The target is KhpA, an RNA-binding protein from Verrucomicrobiota. Its site is mostly helical, with a hydrophobic centre and charged edges.

Target sequence: MTQRKVVRSDTLFCIRTMEAELAIQEFLGYVVVQLIKHPEEASVVHEKDGERHLYKIRLHPDDAGRVIGRNGKTIGAIRSLAIASAQRHGIRIDVEIEDAED

Starting minibinder, 75 residues: SLSTEEIKAINKEKVGALFREKGIELAEELKKFDKVDKDSPEDDERLQEIIDRLEKKYDEKAEEIEDEFERDLNQ

The two are predicted to dock like this:
Amino acid sequence: MTQRKVVRSDTLFCIRTMEAELAIQEFLGYVVVQLIKHPEEASVVHEKDGERHLYKIRLHPDDAGRVIGRNGKTIGAIRSLAIASAQRHGIRIDVEIEDAED
Amino acid sequence: SLSTEEIKAINKEKVGALFREKGIELAEELKKFDKVDKDSPEDDERLQEIIDRLEKKYDEKAEEIEDEFERDLNQ
Repeated sequence: MTQRKVVRSDTLFCIRTMEAELAIQEFLGYVVVQLIKHPEEASVVHEKDGERHLYKIRLHPDDAGRVIGRNGKTIGAIRSLAIASAQRHGIRIDVEIEDAED
Repeated sequence: SLSTEEIKAINKEKVGALFREKGIELAEELKKFDKVDKDSPEDDERLQEIIDRLEKKYDEKAEEIEDEFERDLNQ
């Protein structure tokens, strides 16, 4: 008879959190790639500082406007959905479009 | 029956697929929205409705995946 392991609630939460960090990075990549003309110049960089996660979207300069959108509505929508997903998995994130000069 | 490691691997695949679907669907909605020529309060409301709908849809799917994972680990 196969013995089944019982996973405590706090352990399950930690496993979900680790998986969510990578999945959010991939989510941002999937959205961004659909909106831009130079996907070979695009990347999503993840930086962790304690409990805070910063995702920086790097783009060819010609693509920044496509991801930002009129009045920032496109990046705002991307950010809103990413943050909601992160909250579900117990992580606090920020999303930025990185200025290549900075 | 599946081992704990196999259950974790299946869950990782399901979570990854969920986020991929969410990202593709958001991008498709944003492309449709970006074709609207004018900036207006109606466009802000439409965009918020899209975001709310996607949040609800994918939160429900996430709950299903989470419930399945917990059941599999506690069997």

The binder lays two helices across target F27, V31, I78 and L81, with target K73 and R88 on the flanks. Computation, not measurement, supplies every structure here and every judgement of whether binding rises, falls or holds. Each variant is built on, and compared with, the best design so far, called the working design. Mutated positions always belong to the binder, and the residues they touch to the target.

## Variant 1: position 54

The mutation is L to Y at position 54, in helix 2, where leucine rests against target L81. The predicted outcome is a large loss of binding. Tyrosine finds no steady contact, perhaps because its bulky ring cannot fit where leucine does.

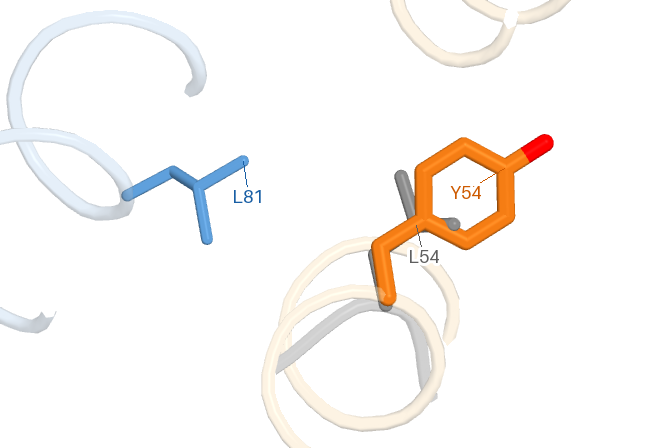
L to Y at position 54 beside target L81, with the old side chain gray, the new one orange and target residues blue. The close-ups each come from a single predicted structure, whose polar contacts are dashed; the text counts only contacts that most of the models share.

## Variant 2: position 11

N to Y at position 11 replaces a helix 1 asparagine that hydrogen bonds to target E19. The computed effect on binding is neutral. Tyrosine lies against target I15, R16 and E19, apparently an even trade for the hydrogen bond. The working design keeps asparagine.

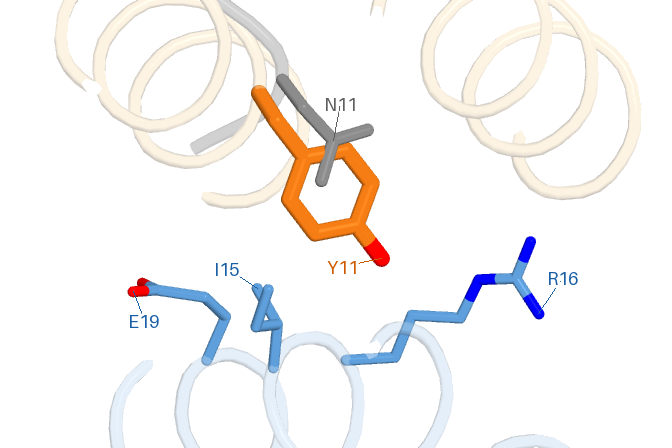
N to Y at position 11, with target I15, R16 and E19.

## Variant 3: positions 19, 31 and 34

Helix 1 takes F to I at position 19, K to R at position 31 and D to N at position 34. F19 touches target A23, I24, F27 and S85, K31 meets L35 and hydrogen bonds to the Q34 backbone, and D34 has no steady partner.

Adding these mutations is expected to make binding weaker. I19 reaches only A23 and F27, R31 merely grazes Q34, and N34 stays unengaged. Thinner packing is a plausible cause, but no single mutation can be blamed.

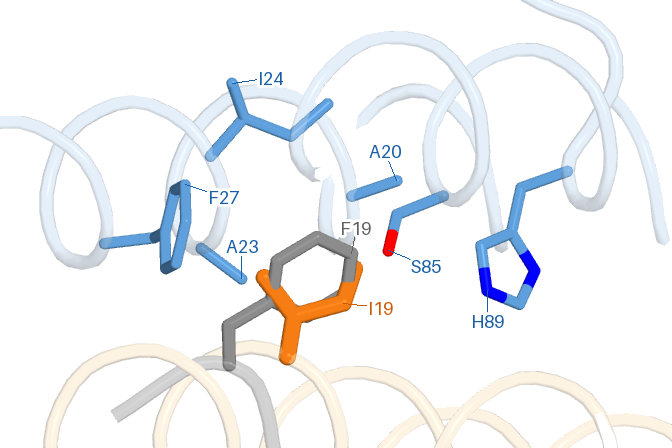
F to I at position 19, with target residues including A23, I24, F27 and S85.

## Variant 4: position 37

D to A at position 37 removes a loop aspartate that just brushes target R70. Should it be made, recognition of the target is predicted to improve. Alanine makes no lasting contact, but binder D39 now settles against R70, so removing a nearby negative charge may help the loop seat itself. This becomes the working design.

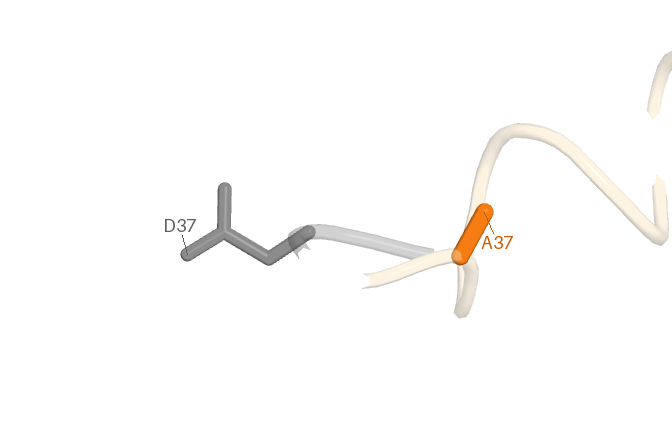
D to A at position 37, with the old binder laid onto the new pose.

## Variant 5: position 24

I to K at position 24 alters a helix 1 residue that skims target Y30. The modelled outcome is no real change in binding. Lysine skims Y30 too, suggesting a position exposed enough to tolerate charge. Isoleucine stays.

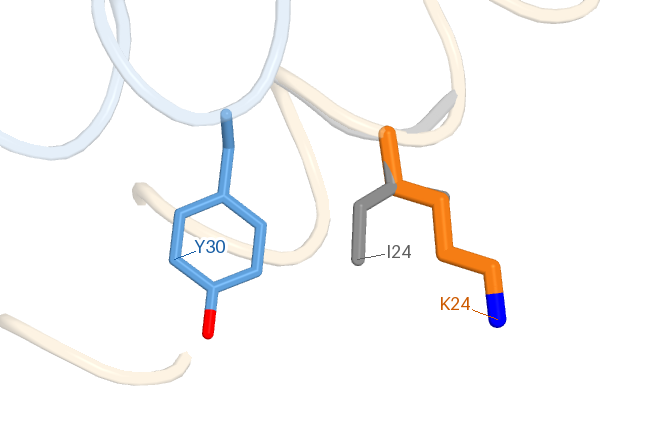
I to K at position 24, with target Y30.

## Variant 6: position 66

E to Q at position 66 neutralizes a helix 2 glutamate that forms salt bridges with target R16 and R88. The predicted effect on binding, judged against the working design, is a reduction. Glutamine hardly reaches R16, and binder F69 leaves target I15. The likely cost is losing these contacts with nothing gained in exchange.

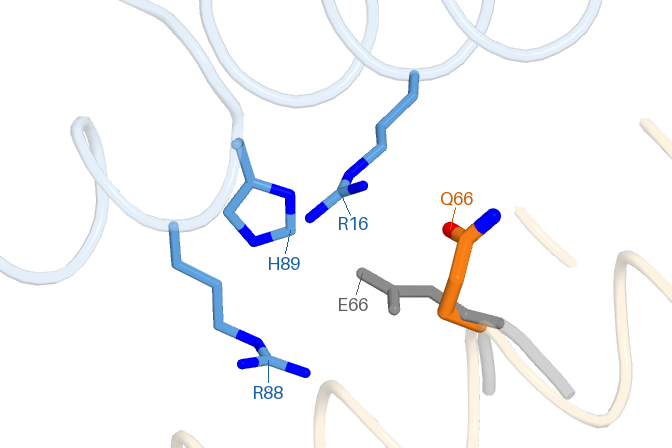
E to Q at position 66, with target R16, R88 and H89.

## Variant 7: positions 20, 31 and 59

This variant combines R to W at position 20, K to T at position 31 and D to E at position 59. In helix 1, R20 leans on target Y30 and K31 holds Q34 and L35. In helix 2, D59 grazes R88.

Together they are expected to make binding much weaker. The binder cannot be placed reliably on the target, so there are no new contacts to explain the result.

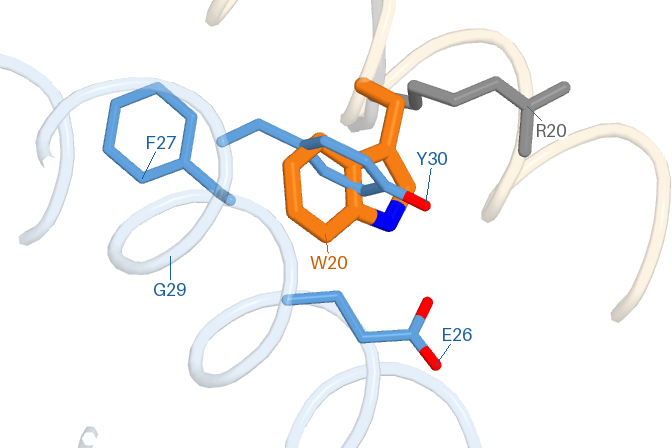
R to W at position 20, laid onto the earlier design's pose, with target E26, F27, G29 and Y30.

## Variant 8: position 34

D to L at position 34 replaces a helix 1 aspartate that has no steady target contact. With this mutation, predicted recognition deteriorates sharply, and no dependable arrangement of the complex emerges. The contacts do not explain why, although aspartate might support the binder's own shape near its loop.

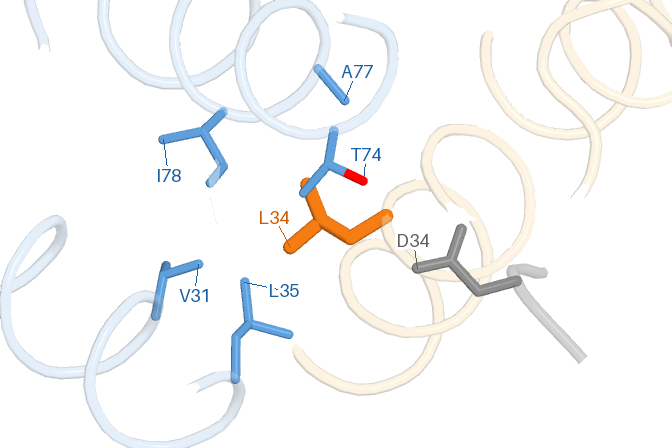
D to L at position 34, laid onto the earlier design's pose, with target residues including L35, T74 and I78.

## Variant 9: positions 8, 55 and 66

The mutations are K to E at position 8, E to D at position 55 and E to S at position 66. K8, in helix 1, touches target I15. In helix 2, E55 touches A84 and E66 pairs with R16 and R88.

The computed outcome is a gain in binding, and all three enter the working design. E8 and S66 make no steady contact, while D55 meets target L81 and forms a salt bridge with R88. Binder A27 also gains target L35, and binder I51 gains L81. The new bridge and packing may outweigh the loss at position 66, though no mutation is tested alone.

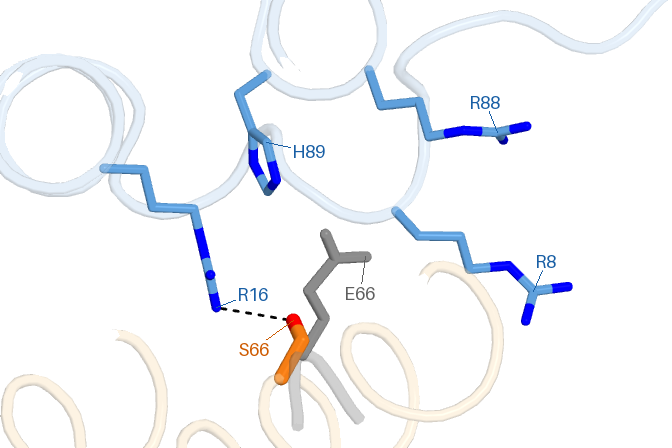
E to S at position 66, with target R8, R16, R88 and H89.

## Variant 10: positions 22, 27 and 39

Here K to L at position 22 joins A to V at position 27 and D to P at position 39. In helix 1, K22 lies along target F27 and L81 and hydrogen bonds to S85, while A27 nestles against V31, Q34 and L35. In the loop, D39 pairs with R70 and hydrogen bonds to N71.

The modelled effect on binding is a large reduction. The binder shifts, L22 retains only F27, V27 loses L35, and P39 simply rests on R70. Lost polar bonds and crowding at position 27 could both contribute.

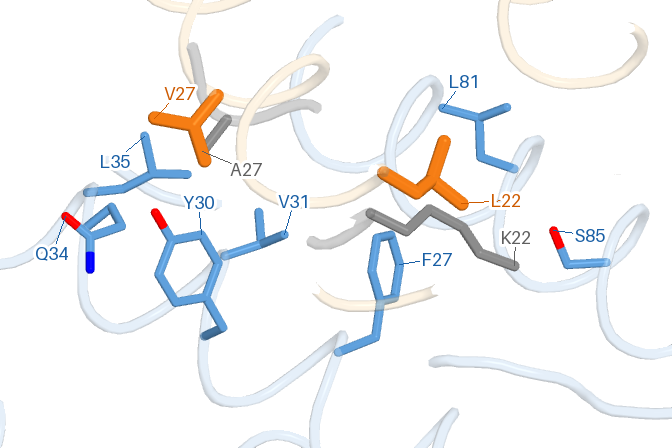
A to V at position 27 and K to L at position 22, with target residues including F27, V31, Q34 and S85.

## Variant 11: position 22

K to R at position 22 keeps the charge of the lysine touching target F27, L81 and S85. Adding it is predicted to make binding weaker. Arginine has the same partners, so its own contacts do not explain this. Binder L47 loses target A77 while helix 1 picks up target F13, hinting at a less favorable seating.

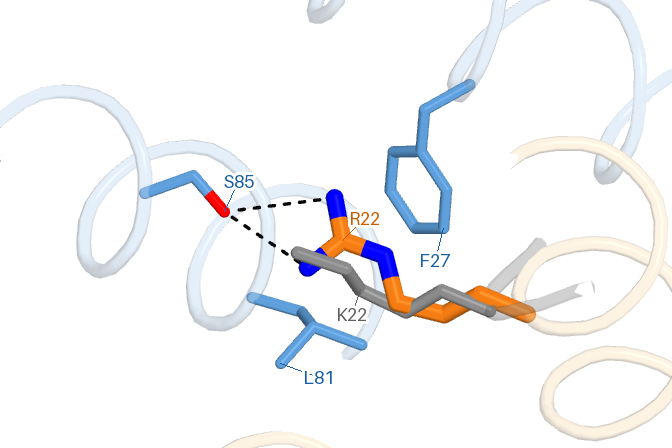
K to R at position 22, with target F27, L81 and S85.

## Variant 12: position 16

G to L at position 16 adds a side chain in helix 1, where glycine scarcely reaches target E26. Should it be made, recognition is expected to improve. Leucine covers target L22 and A23, binder R20 gains a salt bridge with E26, and binder F19 regains S85. Leucine probably fills vacant hydrophobic space and may also steady the helix. It joins the working design.

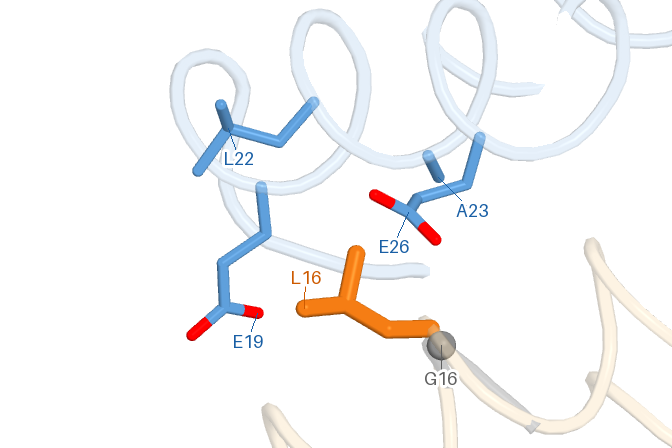
G to L at position 16, with target E19, L22, A23 and E26.

## Variant 13: position 23

G to V at position 23 replaces another helix 1 glycine, in light contact with target F27, Y30 and V31. The predicted outcome is a large loss of binding. Valine presses on those residues, but the binder shifts and its L16 loses target L22 and A23. The helices probably approach so closely here that a branched side chain acts as a wedge.

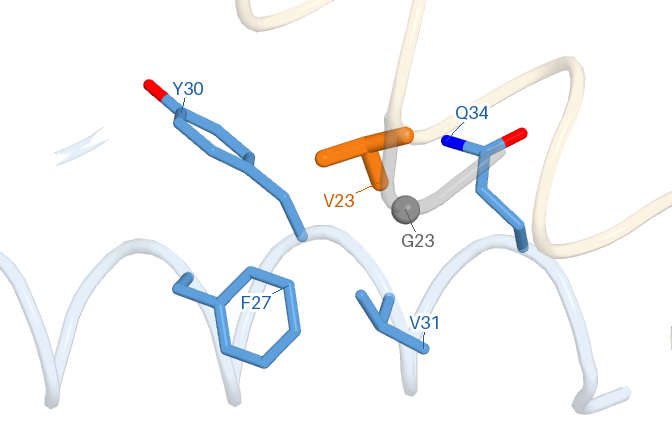
G to V at position 23, with target F27, Y30, V31 and Q34.

## Variant 14: position 55

D to W at position 55 replaces the aspartate that touches target L81 and pairs with R88. The computed effect on binding is neutral. Tryptophan spreads over L81, A84 and R88 and hydrogen bonds to the A84 backbone, while binder E63 forms a salt bridge with R88. These gains seem only to offset what is lost, and aspartate stays.

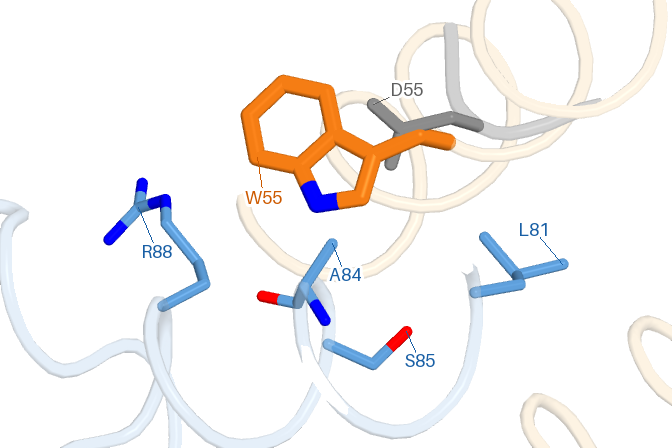
D to W at position 55, with target L81, A84, S85 and R88.

## Variant 15: position 8

E to W at position 8 changes a glutamate that now brushes target E19. Adding it is expected to leave binding no different. Tryptophan lies on target T11 and I15, but packing this far from the centre appears to add little. Glutamate is retained.

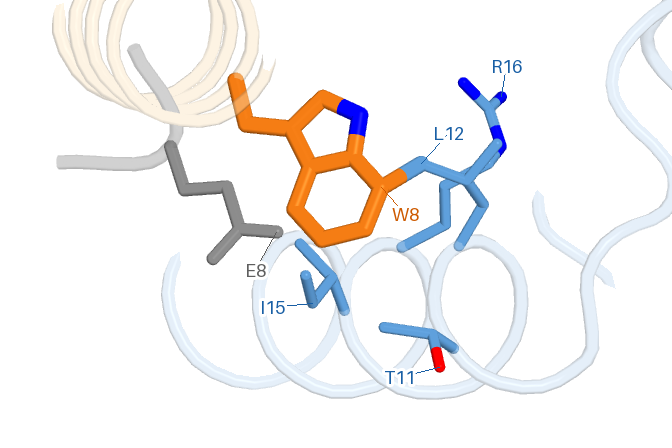
E to W at position 8, with target T11, L12, I15 and R16.

## Variant 16: position 69

F to Y at position 69 adds a hydroxyl to a helix 2 ring that no longer has a steady target contact. With this mutation, recognition is predicted to continue essentially unaltered. Tyrosine only grazes target C14 and R16, probably too lightly to matter, and is not carried forward.

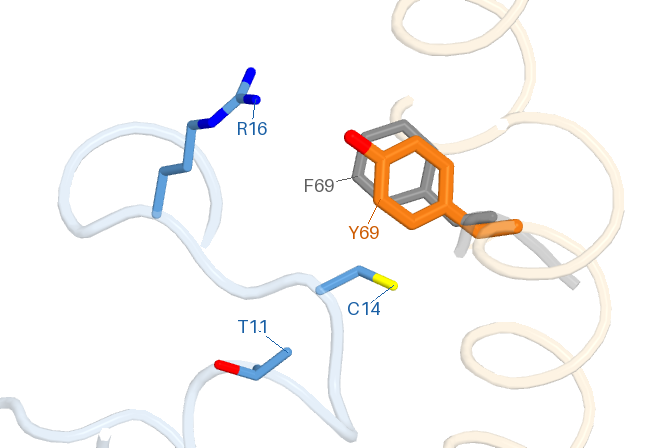
F to Y at position 69, with target T11, C14 and R16.

## The final design

The best design overall is variant 12, with far better predicted binding than the start and a confidently modelled interface. It carries K to E at position 8, G to L at position 16, D to A at position 37, E to D at position 55 and E to S at position 66.

Final sequence: SLSTEEIEAINKEKVLALFREKGIELAEELKKFDKVAKDSPEDDERLQEIIDRLDKKYDEKAEEISDEFERDLNQ

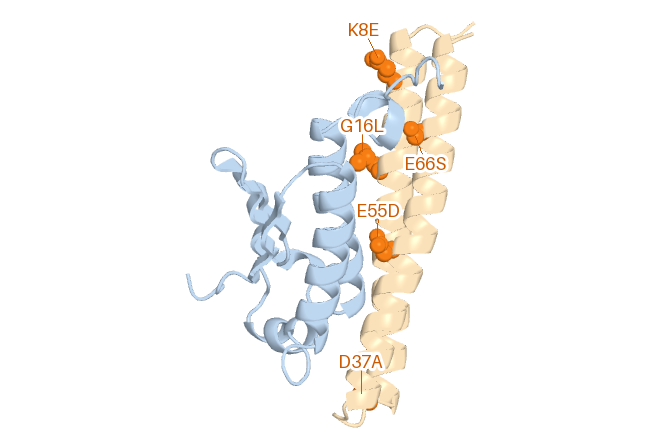
The final complex, with the target pale blue, the binder pale orange and side chains that differ from the start as orange spheres.

## What KhpA wants from a binder

The predictions favor a closely fitted hydrophobic face, with binder F19 against target F27, L54 against target L81, and leucine at position 16 covering target L22 and A23. Binder L26, L30, L47 and I51 complete this face, though no variant tests them. Glycine is preferred to valine at position 23, and lysine to arginine at position 22.

Around that centre, the favored design matches charges: binder R20 with target E26, D39 with target R70, D44 with target K73, and D55 and D59 with target R88. Position 55 also accepts tryptophan, and loop position 37 does better with alanine than aspartate.

The predictions argue against extra bulk at positions 23 and 54, leucine at position 34, and removing salt bridges without compensation. Aromatic substitutions at outlying positions 8, 11 and 69 add contact but no predicted binding strength.